The starting design was a 72-residue helical minibinder against a BLUF domain-containing protein from Acetobacteraceae.

Target sequence: MRKAPLCRLVYVSRSALSGSAAENEREVMQILNASRRNNTRDGITGALLFSEDCFAQVLEGSRAAVEKVFERIQIDERHRGTVVLACDPAPAREFGEWAMAYVGREAAREAHYAQFTRENRAAIASQEVLGLLRGAIARTSAA

Starting binder sequence: SLSEEDKEVLKRRAELLKDLIEKYERRIEASSSEKERERLRVEMLERISKMAAFLKLFFGMSYGDVVKALFN

The two are predicted to dock like this:
Amino acid sequence: MRKAPLCRLVYVSRSALSGSAAENEREVMQILNASRRNNTRDGITGALLFSEDCFAQVLEGSRAAVEKVFERIQIDERHRGTVVLACDPAPAREFGEWAMAYVGREAAREAHYAQFTRENRAAIASQEVLGLLRGAIARTSAA
Amino acid sequence: SLSEEDKEVLKRRAELLKDLIEKYERRIEASSSEKERERLRVEMLERISKMAAFLKLFFGMSYGDVVKALFN
Repeated sequence: MRKAPLCRLVYVSRSALSGSAAENEREVMQILNASRRNNTRDGITGALLFSEDCFAQVLEGSRAAVEKVFERIQIDERHRGTVVLACDPAPAREFGEWAMAYVGREAAREAHYAQFTRENRAAIASQEVLGLLRGAIARTSAA
Repeated sequence: SLSEEDKEVLKRRAELLKDLIEKYERRIEASSSEKERERLRVEMLERISKMAAFLKLFFGMSYGDVVKALFN
């Protein structure tokens, strides 16, 4: 008996949140709470990065589950310019402990949409996003 | 060659695209400003382009094949 192949999708987008930093953080917390419930139900793990101008996210799950979650992400009006940096088979979950880990404003302050969306650099940008997420989560765990 | 599951994903994405276009067309028609109408057209085209780019990546298809799948 084989499980469905695991898929890892990495994307970035430009934030369309227009409030104060505190108001935007509260909106992101509401997004996170809903995402954690839905991801637990659908067998998805991952991490979300939010900077002042940028969302970035990794999603891990079955190919069908990841596609369906990304469908909702692509039409969400709280961000624009969604760019998929990677959508690949994965041998194992990298963020398997979390329905959605969160990397917020202080840890993400150097992340910008323009740096991740340069032409012909999607694979490099995907690794940069994954590196930021890994590093931030490791620092939190080590405390 | 596409699996039955893959064909169903494409069908659902085509329906989503149709609904998205209709939503934008209604907003454009309701707008009283040509500047706002143009902004909405650009935004609609961006969303269509990003959906097509994802499907190309997700299915390993050419751009032409994605366009055929979404609009036929």

All structures and outcomes here were computed, and none was tested by experiment.

Two binder helices lay against the target. From helix 1, D6 paired with target R63, R12 and R13 met the acidic patch of target E67 and E71, and K23 and R27 paired with target E77. From helix 2, E43, E46, R47 and K50 followed the target from Q74 to T82, while F54, L57 and F58 covered a surface including target L9, F70, V84 and C87. Each mutant was built on and compared with the parent sequence, meaning the best design up to that point.

## Mutant 1: E15R

E15, on binder helix 1, had no lasting contact with the target. For predicted binding, E15R was beneficial, and it joined the parent sequence. R15 made no stable contact either, although binder F54 gained packing against target Q74. Replacing a negative charge with a positive one may have suited the acidic target face from a distance.

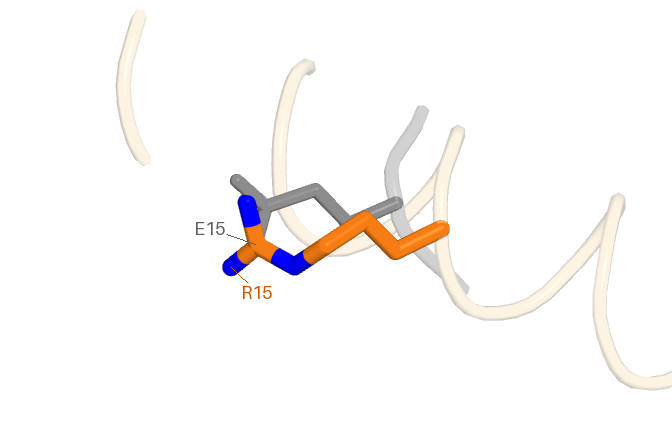
E15R, with the old side chain gray and the new one orange; target residues, blue in close-ups, are too distant to appear here. These views use one predicted model apiece and draw its polar contacts as dashes; the text counts only contacts that most of the models share.

## Mutant 2: R27E

Binder R27, on helix 1, formed a salt bridge with target E77. The predicted effect of R27E on binding was unfavorable, and the mutation was dropped. E27 found no partner, and binder F54 and F58 lost their packing against target Q74 and C87, respectively. The charge reversal probably turned attraction to E77 into repulsion.

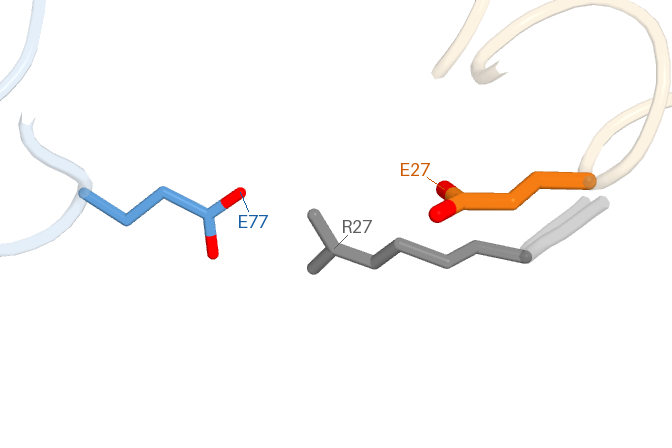
R27E beside target E77.

## Mutant 3: R13F and R47E

Binder R13 formed a salt bridge with target E67, hydrogen-bonded to its backbone and to Q74, and lay against E71. In the parent sequence, binder R47 hydrogen-bonded to the target backbone at Q74, D76 and H79. With R13F and R47E introduced, predicted affinity fell sharply, and neither was kept. The binder could not be placed reliably. Neither new side chain can donate hydrogen bonds as arginine does, but their effects were not separated.

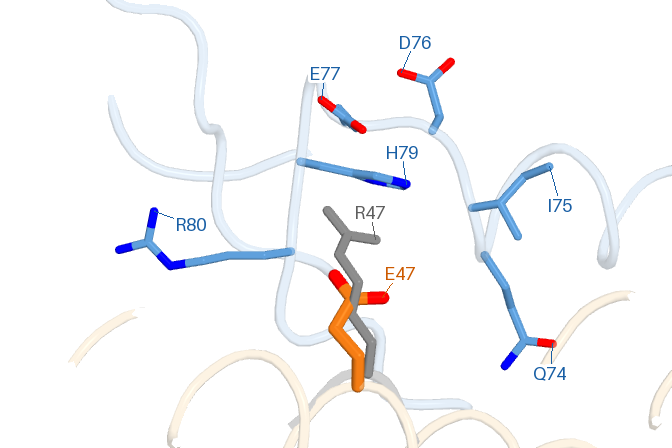
R47E, laid onto the parent's pose, near target Q74, D76, E77 and H79.

## Mutant 4: R12K

On helix 1, binder R12 formed salt bridges with target E67 and E71 and rested against the latter. R12K was very harmful to predicted binding and was discarded. No dependable binding mode emerged. Since lysine kept the charge, the longer reach and forked tip of arginine were probably needed to span the two glutamates.

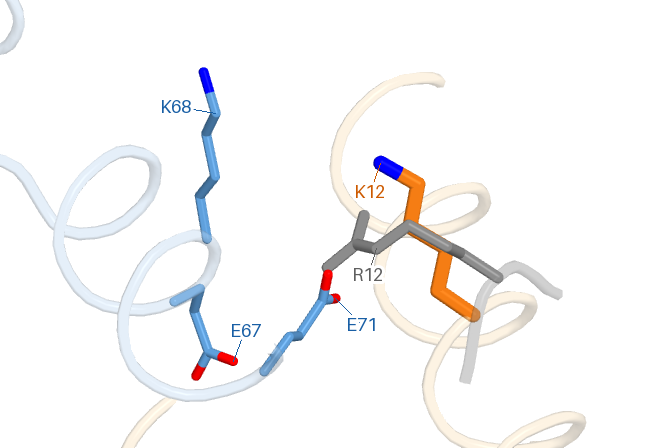
R12K with target E67, K68 and E71.

## Mutant 5: V9N and R13Y

Binder V9 lay against target E67, and R13, a helical turn away, engaged target E67, E71 and Q74. The computed effect of V9N with R13Y on binding was strongly unfavorable, so the parent sequence stood. The mutant's position on the target was uncertain. Tyrosine removed a charge facing the acidic patch and asparagine replaced a nonpolar contact, and either could have been responsible.

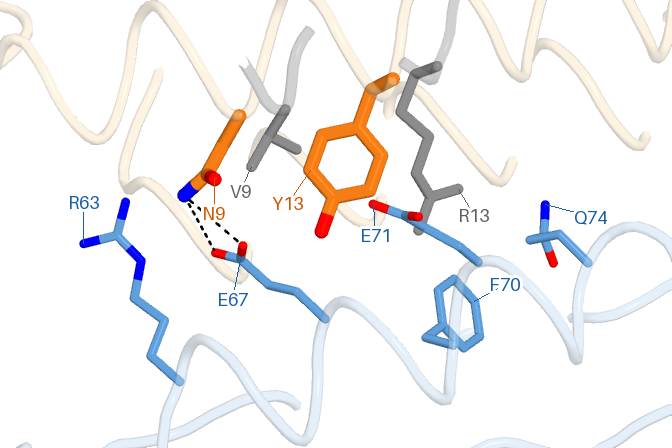
V9N and R13Y near target R63, E67, E71 and Q74.

## Mutant 6: F54I

The ring of binder F54, on helix 2, sat among target L9, E67, F70 and Q74. With F54I introduced, modelled affinity dropped steeply, and the mutation was set aside. The complex was too uncertain to read contacts from. Isoleucine is also hydrophobic, but its shorter, branched shape probably could not fill the space occupied by the flat ring.

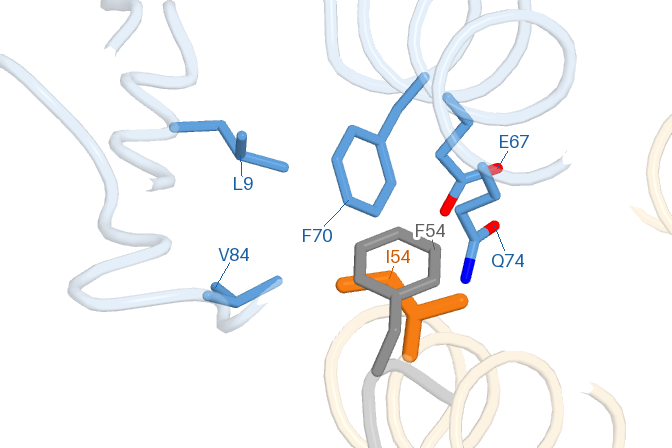
F54I among target L9, E67, F70, Q74 and V84.

## Mutant 7: R47A and F59M

On helix 2, binder R47 held the target backbone at Q74, D76 and H79, whereas binder F59 only grazed target R63. R47A with F59M did great harm to predicted binding, and neither was retained. No trustworthy placement was found. Loss of the arginine's hydrogen bonds seemed the likelier cause, though a contribution from F59M could not be excluded.

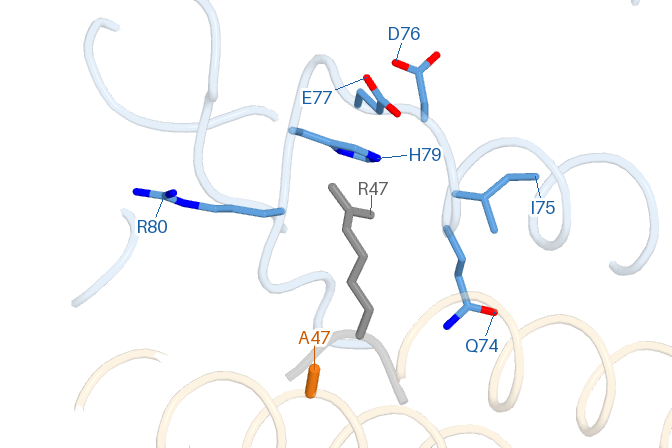
R47A near target Q74, D76, E77 and H79.

## Mutant 8: D6K and F54Y

Binder D6 formed a salt bridge with target R63, and binder F54 nestled against target L9, E67, F70 and Q74. The predicted effect of D6K with F54Y on binding was highly unfavorable, leaving the parent sequence unchanged. How this mutant sat was unresolved. Lysine may have repelled R63, or the tyrosine hydroxyl may have fitted poorly in a largely nonpolar site. Neither mutation was tried alone.

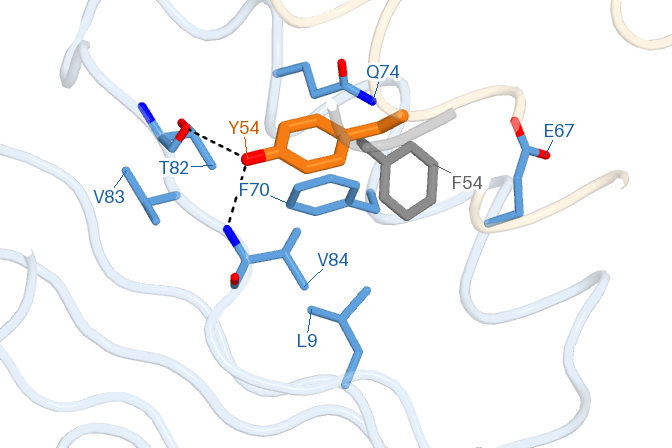
F54Y among target L9, E67, F70, Q74 and V84.

## Mutant 9: L57F

Binder L57, on helix 2, rested on target V84. With L57F introduced, expected affinity fell, so leucine stayed. F57 still lay against V84, and the contacts did not explain the decline. The ring may have added bulk without reaching any new partner.

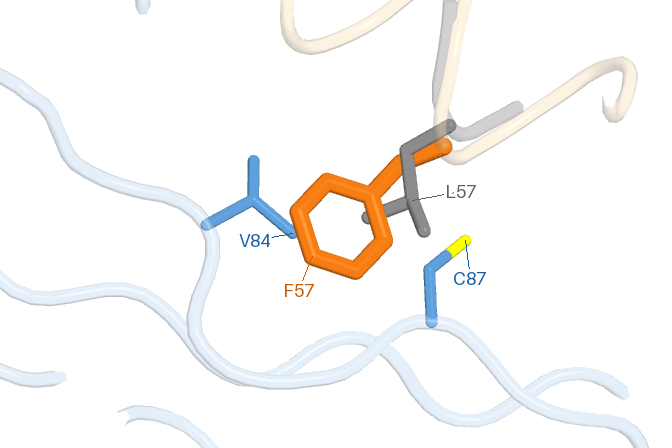
L57F beside target V84 and C87.

## Mutant 10: F58D

Binder F58, on helix 2, packed against target R63, E67 and C87, and its backbone hydrogen-bonded to R63. For modelled binding, F58D was severely harmful, and it was not adopted. The binder had no well-defined position. Although aspartate could in principle pair with R63, it probably sacrificed the ring's packing while bringing a negative charge close to E67.

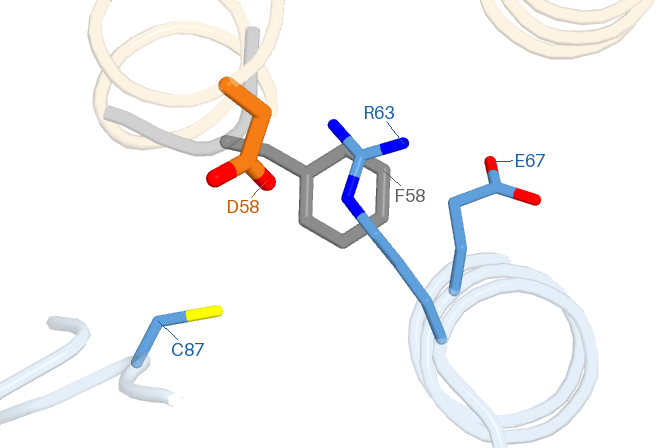
F58D, laid onto the parent's pose, with target R63, E67 and C87.

## Mutant 11: R13K

Binder R13 tied helix 1 to target E67, E71 and Q74. The computed effect of R13K on binding was strongly unfavorable, and arginine was retained. The new contacts could not be assigned with confidence. As at position 12, charge alone appeared insufficient. A need for arginine's spread of hydrogen-bond donors would also fit the double mutants containing R13F and R13Y.

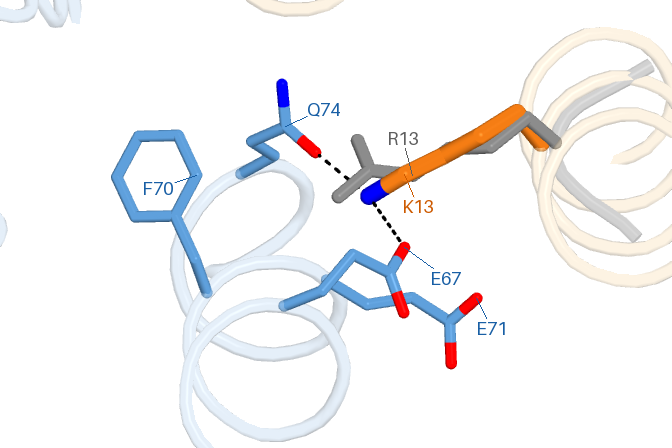
R13K with target E67, F70, E71 and Q74.

## Mutant 12: E46Y

In the parent sequence, E46 on helix 2 made only glancing contact with target R14, R80 and G81. With E46Y introduced, predicted affinity fell a long way, and the mutation was rejected. No reliable complex resulted. Such light contacts did not account for so large a loss, though the glutamate may have been attracted to the nearby arginines, or the tyrosine may have crowded the target loop.

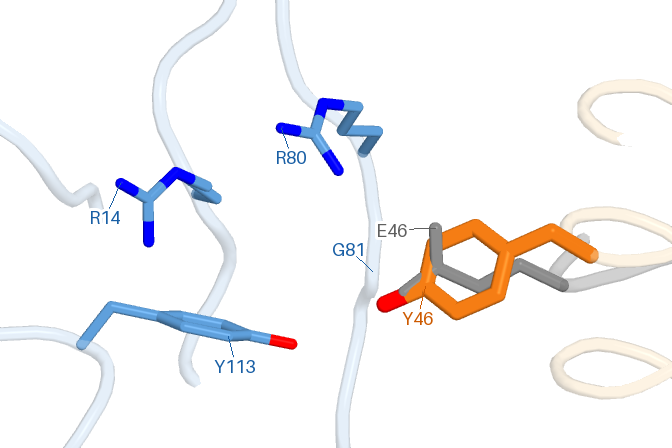
E46Y near target R14, R80, G81 and Y113.

## Mutant 13: F58H

The ring of binder F58 lay across target R63, E67 and C87. F58H was very damaging to predicted binding and was left out. The binder's placement was doubtful. Histidine keeps a ring but is smaller and more polar, so this result and F58D together suggested a need for a large nonpolar surface here.

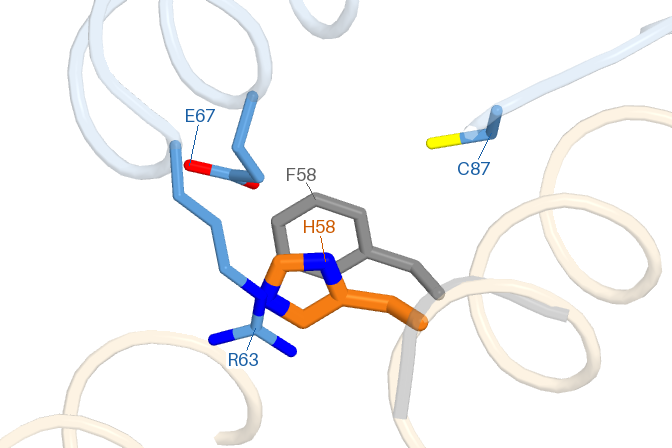
F58H, laid onto the parent's pose, with target R63, E67 and C87.

## Mutant 14: R47Q

Binder R47 hydrogen-bonded to the backbone of target Q74, D76 and H79, where a helix gave way to a loop. The modelled effect of R47Q on binding was highly unfavorable, and the parent sequence was kept. No convincing arrangement emerged. Glutamine can donate hydrogen bonds, but it probably lacked the reach and charge to gather these backbone carbonyls. The same reasoning would fit the double mutants containing R47E and R47A.

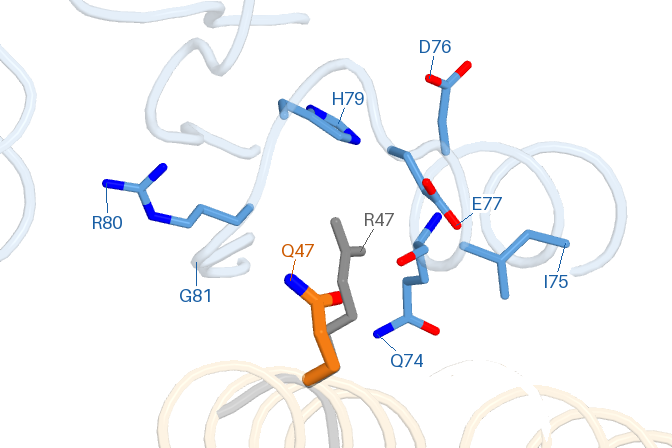
R47Q, laid onto the parent's pose, near target Q74, D76, E77 and H79.

## Mutant 15: L16V and L17I

On helix 1, binder L16 lay against target E71 and I75, while binder L17 had no persistent target contact. With L16V and L17I introduced, predicted affinity rose sharply, and both entered the parent sequence. V16 kept the contact with E71 but not with I75, and binder M51 now packed against target Q74 and I75. Binder D6 lost its salt bridge to target R63, and binder E43 its packing against target R80. The smaller valine may have let helix 2 settle closer to I75, or isoleucine may have adjusted the binder's internal packing, so neither mutation could be credited alone.

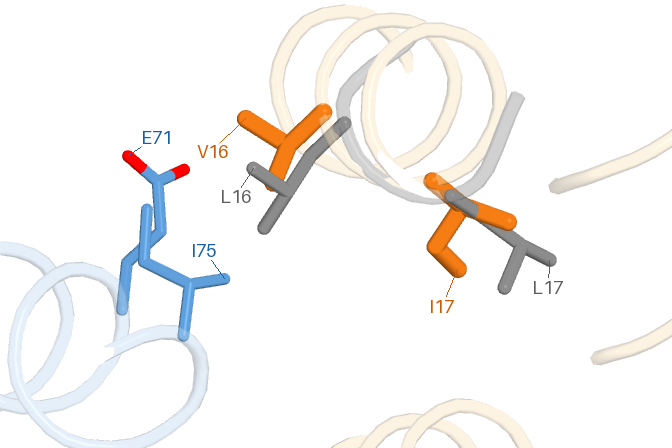
L16V and L17I with target E71 and I75.

## Mutant 16: K50D

Binder K50, on helix 2, lay along target G81, T82 and V83, and its backbone hydrogen-bonded to target Q74. For predicted binding, K50D was beneficial, and it was carried forward. D50 kept the Q74 bond and the G81 contact, gave up packing against T82 and V83, and gained a hydrogen bond to the T82 backbone. A short carboxylate can accept a bond from a backbone amide, which probably suited this loop better than lysine did.

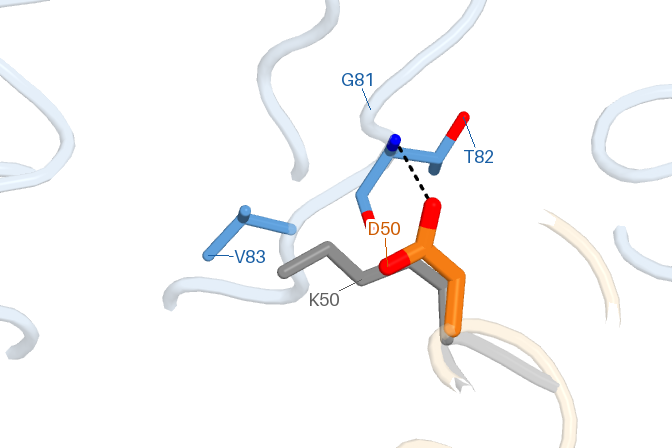
K50D with target G81, T82 and V83.

## What the predictions favored

The best design overall carried E15R, L16V, L17I and K50D. It was predicted to bind far better than the starting design, with a confidently modelled interface.

Final binder sequence: SLSEEDKEVLKRRARVIKDLIEKYERRIEASSSEKERERLRVEMLERISDMAAFLKLFFGMSYGDVVKALFN

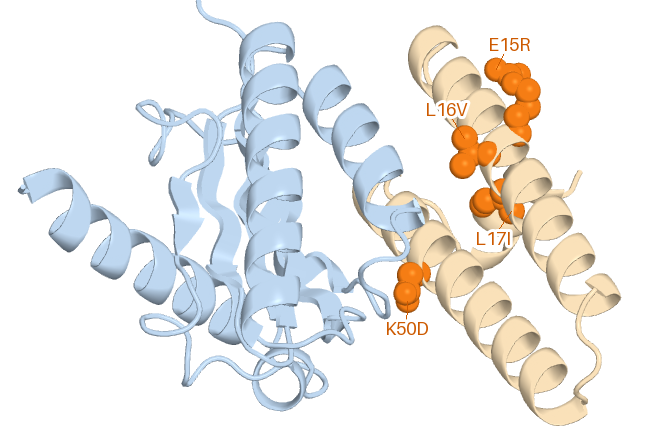
The whole final complex, with the target pale blue, the binder pale orange and the side chains that differ from the start as orange spheres.

On binder helix 1, the predictions favored arginines at 12 and 13 against target E67 and E71, and a positive side chain at 27 facing target E77. They also preferred arginine to glutamate at 15, outside the direct interface. Valine at 16 with isoleucine at 17 was favored as a pair, and came with packing of binder M51 against target Q74 and I75. The salt bridge from binder D6 appeared dispensable in that setting.

On binder helix 2, they favored polar side chains matched to the target loop: arginine at 47 and aspartate at 50 for its backbone, and glutamate at 46, which paired with target R80 in the final design. The neighboring surface called for nonpolar side chains, with phenylalanine at 54 against target L9, F70 and V84, leucine at 57 on V84, and phenylalanine at 58 across R63, E67 and C87.

The single mutations argued against lysine at binder positions 12 and 13, glutamate at 27, tyrosine at 46, glutamine at 47, isoleucine at 54, phenylalanine at 57 and smaller polar residues at 58. Keeping only the charge or the hydrophobic character of a residue was often not enough to preserve predicted binding, which suggested that side-chain shape and hydrogen-bond geometry mattered as well.